# Side-chain changes in a minibinder against colicin

A tryptophan on a helix of colicin marks the site examined here. Leucine and isoleucine side chains lie around it, with an aspartate, an arginine and a short strand at the margins. The binder was an 83-residue helical minibinder.

Target sequence: MKIPDWLLLALWRSMIGEVYSDIRAVAVSLSEERQLTIRYYLDREPTDFDWESLEVVATNLSAQIGTDKIAHVELECEFSDLPVGKLDFMDGVVYSRREYDMPQ

Starting binder sequence: SNFKEEDYKKFISMIPIVVDQLDKGDAKYVKKWIKENLEILKQILGFGDEVSEEDIGVIILFLQYVKEKDDYEALLKFLLENQ

Here is the predicted structure of the unmutated complex.
């Protein structure tokens, strides 16, 4: 299922000021039962900081979106060292950090 | 103050040009354009006066989304409804 435009825009508004350099990507899924899953892929093991950041994103989103569109939000936070092209983006990616393979 | 519909239309019309410059690697042009249009971007995306490099990344994704759609009617409706 594709990410609807209203959700994509709301997620971007919710993420401003919350995205930091350790986040490799943010992926989402939206079920037919209106359950939203938001997943951070990090370049290091998650800490309480990362979970708290994701909770802020969820709170910002809930301030914009009524329960008629999203019934429940599940949050996931995980480390991955996989190439970005192999990450599971579920229903879509809403943020992806630029990752260079060349010398800086 | 609120932006008028014609302000949003002008802003949206520039986005394909800006994304084209980004695709050509002219990051200075894109960052300058973002700064010149910061007030309307703040209205759209809800960020404050400080814009981090990560916030610029989100702004760029938004710009690319708008260009890819080549249809700004839903976006314009959203922006006008949420001013």
């Amino acid at each position: 299922m594709k990410i609807p435009d209203w959700l994509l825009l709301a997620l971007w508004r919710s993420m401003i000021g919350e995205v930091y350099s350790d986040i490799r990507a943010v992926a989402v899924s939206l079920s037919e039962e209106r359950q939203l899953t938001i997943r951070y892929y990090l370049d290091r093991e998650p800490t309480d900081f990362d979970w708290e950041s994701l909770e802020v994103v969820a709170t910002n989103l809930s301030a914009q979106i009524g329960t008629d569109k999203i019934a429940h939000v599940e949050l996931e936070c995980e480390f991955s060292d996989l190439p970005v092209g192999k990450l599971d983006f579920m229903d879509g990616v809403v943020y992806s950090r630029r990752e260079y393979d060349m010398p800086q | 103050s609120n932006f008028k519909e014609e302000d949003y239309k002008k802003f949206i019309s520039m986005i394909p040009i800006v994304v084209d410059q980004l695709d050509k690697g002219d990051a200075k042009y894109v960052k300058k354009w973002i700064k010149e249009n910061l007030e309307i971007l703040k209205q759209i995306l809800g960020f404050g006066d400080e814009v981090s490099e990560e916030d610029i990344g989100v702004i760029i994704l938004f710009l690319q989304y708008v260009k890819e759609k080549d249809d700004y009617e839903a976006l314009l409706k959203f922006l006008l409804e949420n001013q």

All structures and outcomes were computed rather than measured, so every statement about binding rests on a predicted interface. In the starting design, binder helix 3 lay across target W12, while helix 2 and the following loop met target R13 and I16. Each variant was made from the best design so far and compared with it.

## Helices 3 and 4 near target D5 and W12

The change Y65S replaced a helix 3 tyrosine that hydrogen-bonded to target D5 and lay against D5, L8 and W12. For this variant, the interface was predicted to bind worse, and the starting design was kept. The binder could not be placed reliably on the target. Serine retains a hydroxyl but probably lacks the reach and nonpolar surface of the ring.

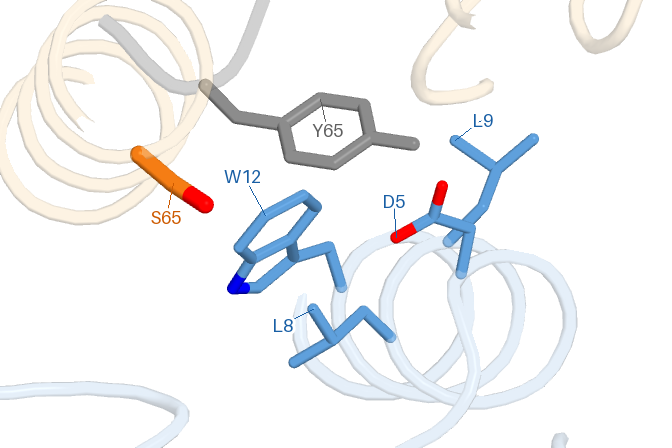
Y65S near target D5, L8, L9 and W12, with the old side chain in gray, the new one in orange and target residues in blue. Each close-up shows one of several predicted models, with close polar atoms joined by dashes; the text counts only contacts that most of the models share.

The next variant combined L61N in helix 3 with D71K in helix 4. Binder L61 had rested on target W12 and Y95, whereas D71 had no consistent contact. With both in place, predicted binding was far stronger, and this became the best design so far. Binder N61 touched target Y95 and hydrogen-bonded to the S96 backbone, while binder K71 took over the salt bridge to target D5 from binder K69. Replacing an acid with a base near an aspartate plausibly helped, although neither change was tested alone.

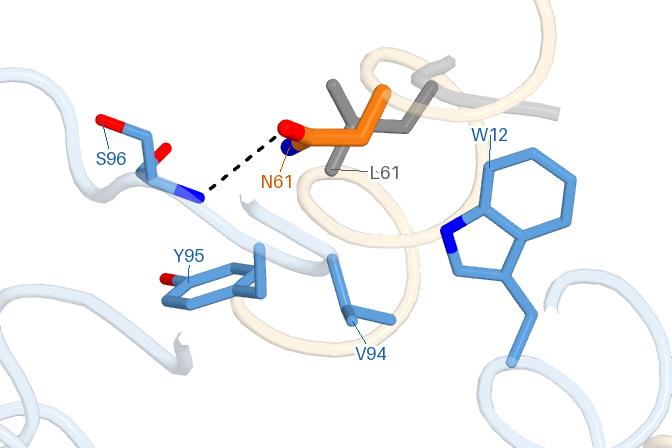
L61N beside target W12, V94, Y95 and S96.

## The surface around target R13 and I16

In helix 2, L45E replaced a leucine that grazed target L9, W12, R13 and I16. Modelling indicated greatly impaired binding, and leucine was retained. No dependable arrangement of the complex emerged, possibly because a carboxylate is costly to strip of water beside such a nonpolar patch.

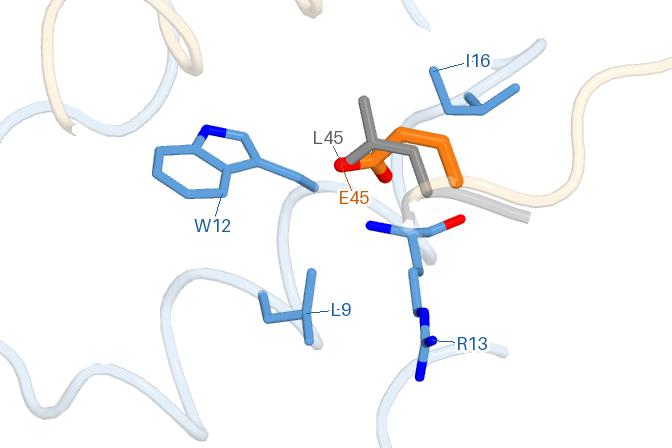
L45E beside target L9, W12, R13 and I16.

F47Y altered a binder loop residue lying on target I16, and E54M a helix 3 residue lying on target V19 and Y20. Introduced together, they severely compromised the predicted affinity and were discarded. Both new side chains kept the old contacts, and the methionine also reached target S21, so the contacts did not explain the loss.

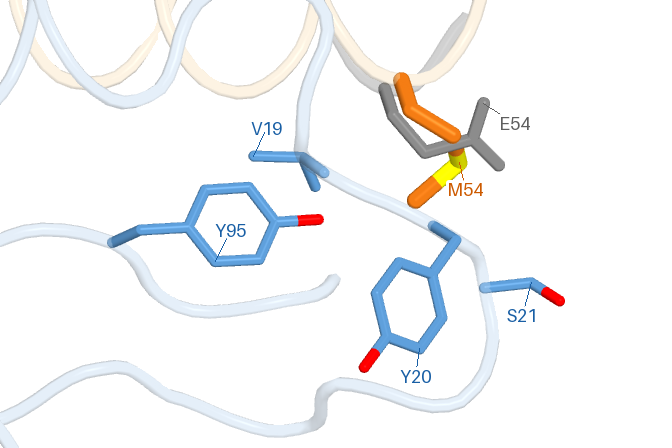
E54M with target V19, Y20, S21 and Y95.

G46R was paired with Y65R. The loop glycine had only brushed target R13, while the tyrosine touched target M1, D5, L8 and W12 and hydrogen-bonded to D5. This binder was predicted to grip the target far worse and was dropped. Its position on the target was uncertain. Loss of the aromatic ring, or of glycine's backbone freedom, could have been responsible.

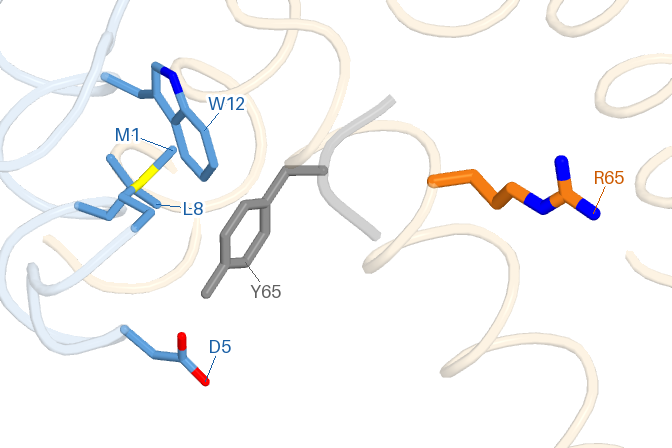
Y65R, laid onto the earlier design's pose, with target M1, D5, L8 and W12.

## The central patch and the target strand

L22Y changed a helix 1 leucine that touched target M102, and V58I a helix 3 valine seated on target W12, I16 and Y95. The resulting interface was predicted to bind far better, and both changes were carried forward. Binder Y22 lay against target R98 and formed a backbone hydrogen bond with it, while binder I58 contacted target W12, M15, I16 and V19. Binder N61 also exchanged its hydrogen bond to target S96 for one to W12. Isoleucine's extra carbon may have filled the nonpolar patch more fully, but its effect could not be separated from the tyrosine's.

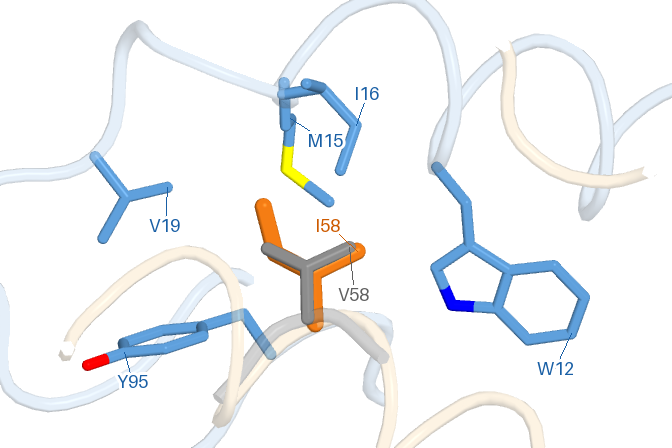
V58I among target W12, M15, I16, V19 and Y95.

I44V and L45S shortened neighbours in helix 2, where I44 made a backbone hydrogen bond to target R13 and L45 now rested on target W12. With these in place, computed binding was far weaker than for the best design so far, and neither was kept. The backbone bond survived, but the serine touched target I16 instead of W12. Loss of nonpolar cover at position 45 was a likely cause, consistent with L45E.

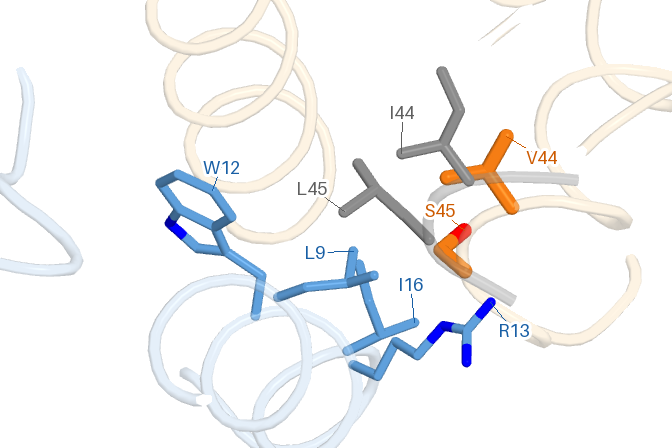
L45S and I44V with target L9, W12, R13 and I16.

N61I replaced the asparagine that hydrogen-bonded to target W12 and touched V94 and Y95. The prediction was essentially unaltered binding, so asparagine stayed. Isoleucine lay against target W12 and V94, suggesting that nonpolar contact could substitute for the hydrogen bond.

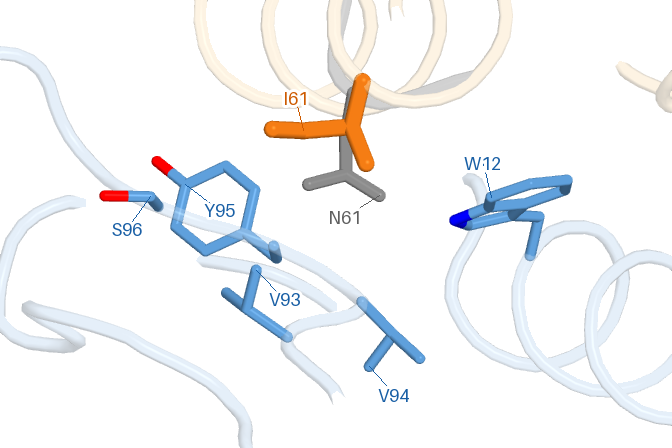
N61I beside target W12 and V93 to S96.

Y22D removed the ring lying on target R98, and I44Y enlarged the residue whose backbone bonded to target R13. Together they gave a sharply reduced predicted affinity and were set aside. Binder D22 formed a salt bridge with target R98, and binder Y44 kept its backbone bond while reaching target L9. Binder N61 lost its contacts with target W12 and V94. An exposed salt bridge may have been a poor replacement for the ring, or the bulk at position 44 may have shifted the binder.

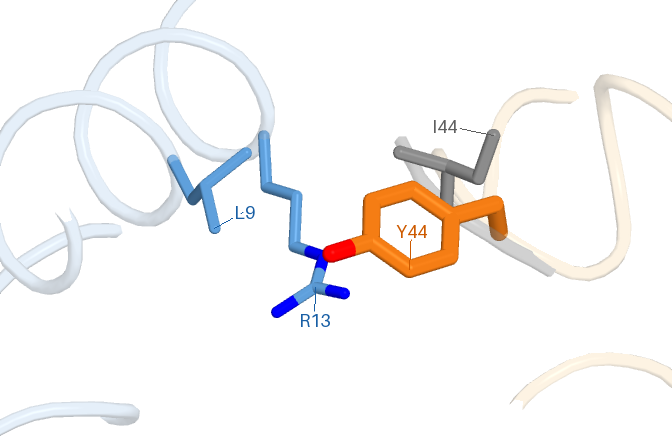
I44Y near target L9 and R13.

## Helix 1 and the rim of the site

G25Q changed a loop glycine in marginal contact with target R98. It came with K71H, at the lysine that formed a salt bridge with target D5 but also sat near the like charge of target K2. This binder was expected to grip far worse and was not retained. The glutamine still only skimmed target R98, and the histidine hydrogen-bonded to target D5. Because histidine is mostly neutral, the lost charge pairing was a plausible cause, though replacing the glycine may also have mattered.

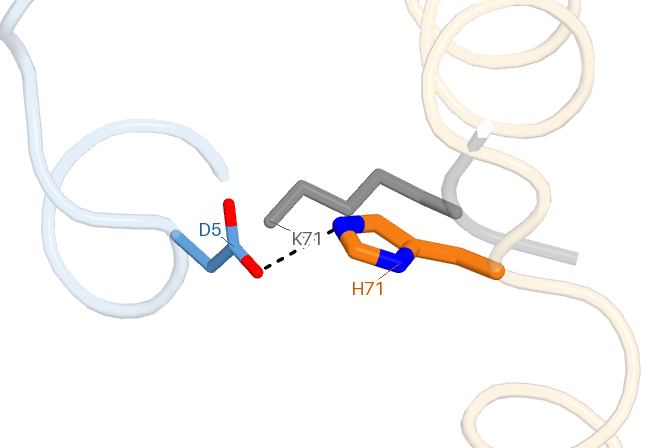
K71H beside target D5.

Y22W and N61S altered, respectively, the tyrosine against target R98 and the asparagine contacting target W12, V94 and Y95. The modelled interface bound about as well as before, and the best design so far stood. Tryptophan reproduced the tyrosine's contacts, and serine hydrogen-bonded to the backbone of target V94. Both positions appeared to accept related side chains, although opposing effects could have cancelled.

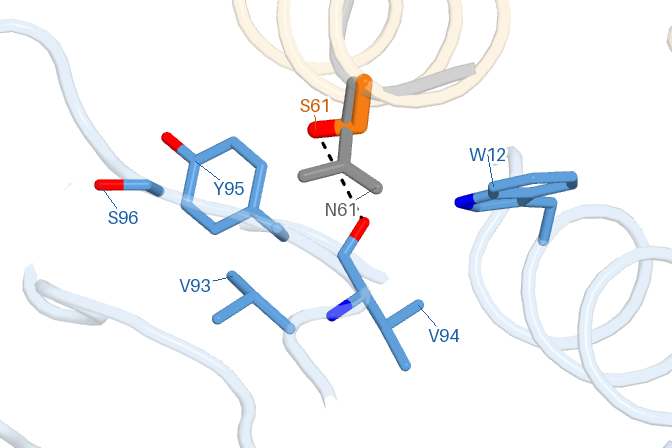
N61S beside target W12 and V93 to S96.

Y8L replaced a tyrosine in binder helix 1 that had no persistent contact with the target. With it in place, predicted binding was about the same, and the change was not adopted. The leucine also made no lasting contact, which probably explained the neutral result.

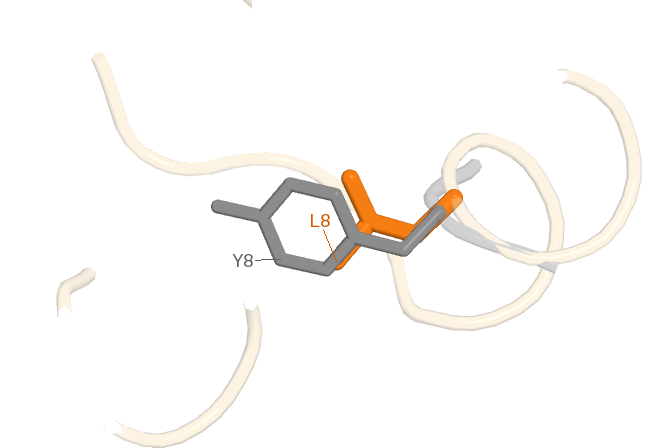
Y8L in the binder, with no target residue close enough to be drawn.

## Target W12 and the adjoining loops

L45D in helix 2 and F62Y in helix 3 changed residues that both leaned on target W12. The calculation gave severely impaired binding, and the pair was rejected. No trustworthy bound structure was obtained. Both changes added polarity beside the tryptophan, and the aspartate alone might have sufficed, given the result for L45E.

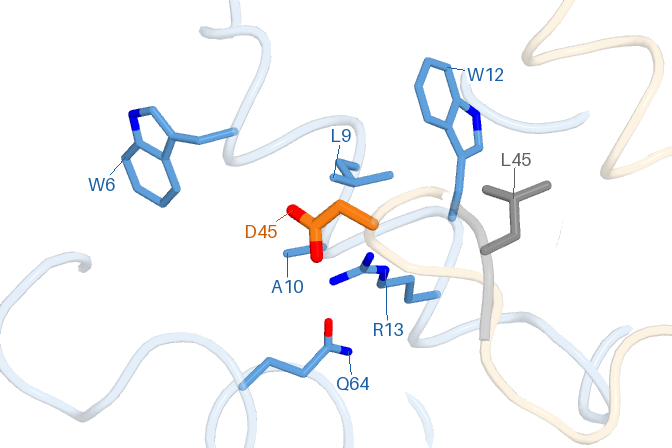
L45D, laid onto the earlier design's pose, with target W6, L9, A10, W12, R13 and Q64.

G57W put a large ring on helix 3 where glycine had made only glancing contact with target Y95. It lowered the predicted affinity, and glycine was kept. The new tryptophan reached target S21, Y95, R97 and M102, but binder N61 lost target W12 and V94 and bonded to the S96 backbone instead. The bulk may have disturbed the seating of the helix despite the added contacts.

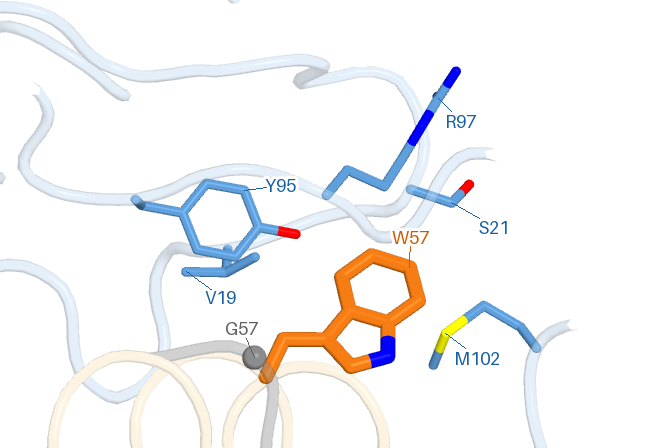
G57W among target V19, S21, Y95, R97 and M102.

D55H replaced a helix 3 aspartate that touched target I16 and hydrogen-bonded to the backbone of target G17. This binder was predicted to hold the target less well, so aspartate remained. Histidine kept the I16 contact but lost the hydrogen bond. A compact carboxylate is a good acceptor for a backbone amide and probably suited this loop better.

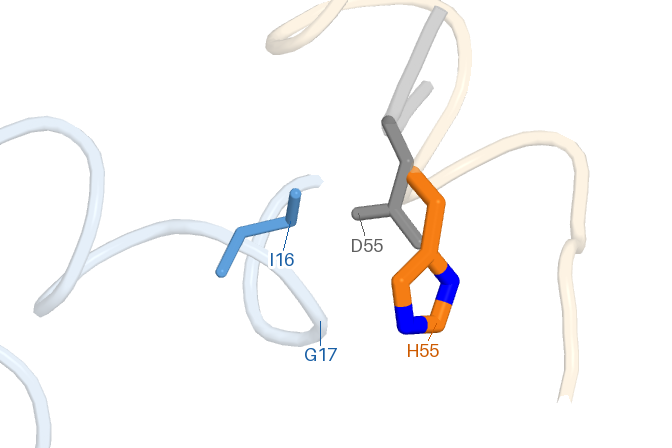
D55H beside target I16 and G17.

F47V trimmed the binder loop phenylalanine that rested on target I16. For this variant, the interface was predicted to bind better, making it the best design so far. Valine touched the same residue, so the contacts left the gain unexplained. A smaller nonpolar side chain may simply have fitted the loop more easily.

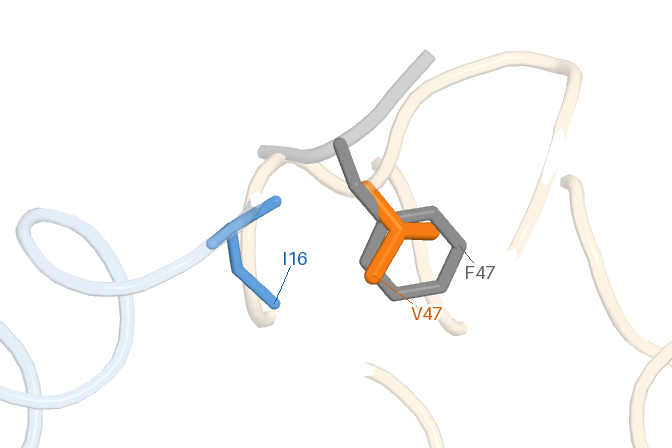
F47V beside target I16.

## Along helix 3

E54F changed the glutamate that touched target V19 and Y20 and by now hydrogen-bonded to the S21 backbone. It was combined with Y65V, at the tyrosine spanning target D5, L8 and W12. With both in place, computed binding was weaker, and neither was kept. The phenylalanine lay on target V19, Y20 and S21, and the valine on target L8 and W12, but both positions lost their hydrogen bonds. Binder N61 also lost its bonds to target W12 and the V93 backbone. Nonpolar contact apparently did not make up for these losses.

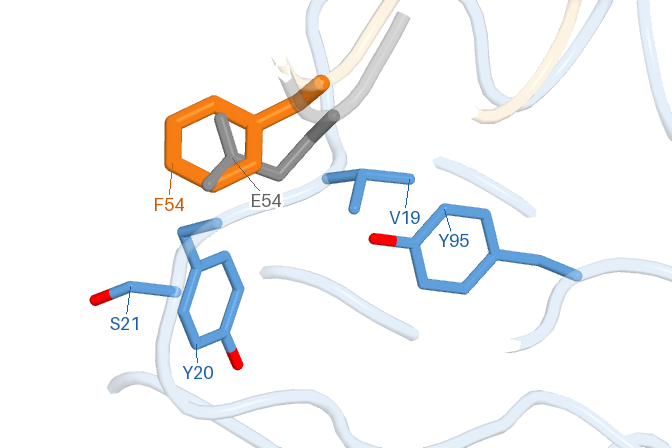
E54F with target V19, Y20, S21 and Y95.

V47K replaced the loop valine on target I16, while Y65T replaced the tyrosine on target D5, L8 and W12. Modelling showed greatly impaired binding, and the variant was discarded. The lysine still touched target I16, but the threonine reached only target W12. Binder L45 and N61 lost their interactions with that tryptophan, although binder K69 regained its salt bridge to target D5. A charge beside the isoleucine and the missing ring could both have contributed.

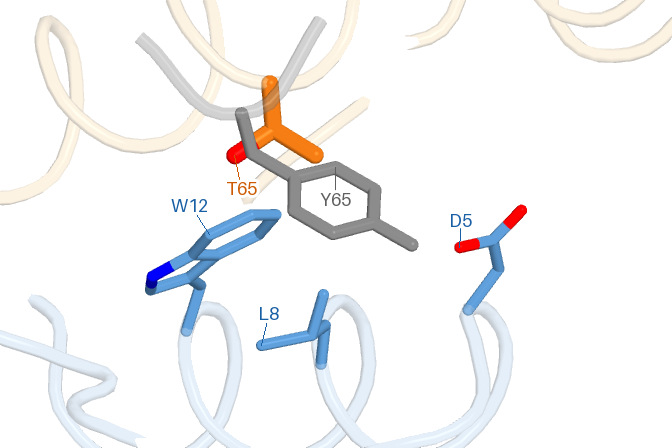
Y65T with target D5, L8 and W12.

I58F enlarged the isoleucine set among target W12, M15, I16, V19 and Y95. N61Y accompanied it, replacing the asparagine that bonded to target W12 and the V93 backbone and touched V94. The pair severely compromised the predicted affinity and was not adopted. The phenylalanine kept the same partners, while the tyrosine lay along target V94, Y95 and S96 without the hydrogen bonds. Binder D55 and Y65 lost close packing with target I16 and D5, respectively, suggesting that the added rings propped the helix away.

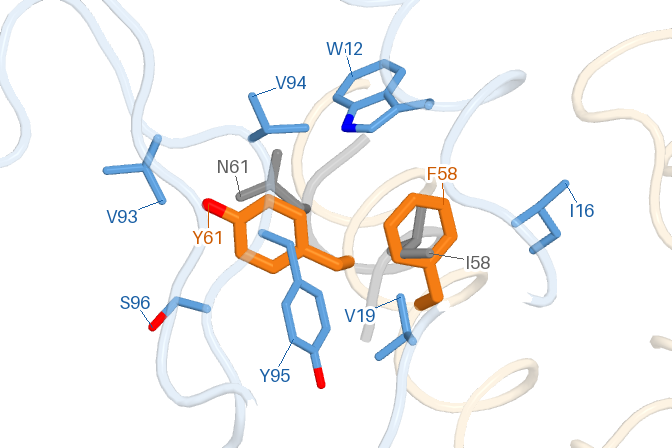
I58F and N61Y with target W12, I16, V19 and V93 to S96.

## The whole interface

The best design overall carried L22Y, F47V, V58I, L61N and D71K. It was predicted to bind far better than the starting design, and its interface was modelled with confidence.

Final binder sequence: SNFKEEDYKKFISMIPIVVDQYDKGDAKYVKKWIKENLEILKQILGVGDEVSEEDIGIIINFLQYVKEKDKYEALLKFLLENQ

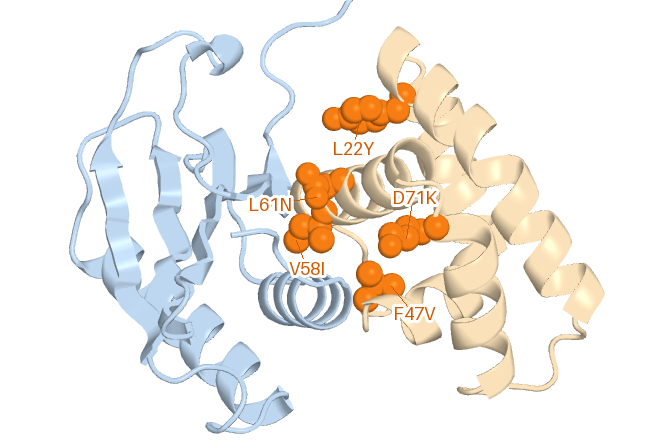
The final complex, with the target in pale blue, the binder in pale orange and side chains that differ from the start as orange spheres.

The predictions favored a close nonpolar cover over target W12 and I16, supplied by binder L45, V47, I58, F62 and Y65. Single changes supported leucine at 45, valine over phenylalanine at 47, and tyrosine at 65, which combined ring packing with a hydrogen bond to target D5.

Around this core, they favored aspartate at binder position 55 for the backbone of target G17. Lysine at 71 opposite target D5, an aromatic residue at 22 against target R98, and isoleucine at 58 were supported only by paired changes. Binder position 61 was more tolerant, accepting asparagine, isoleucine or, alongside Y22W, serine.

The predictions argued against polar or acidic residues at binder position 45, loss of the ring at 65, and large aromatics at 57 or at 58 and 61 together. Variants with a nonpolar replacement for binder E54 also fared worse, though each carried another change. Touching more of the target was not enough to improve predicted binding.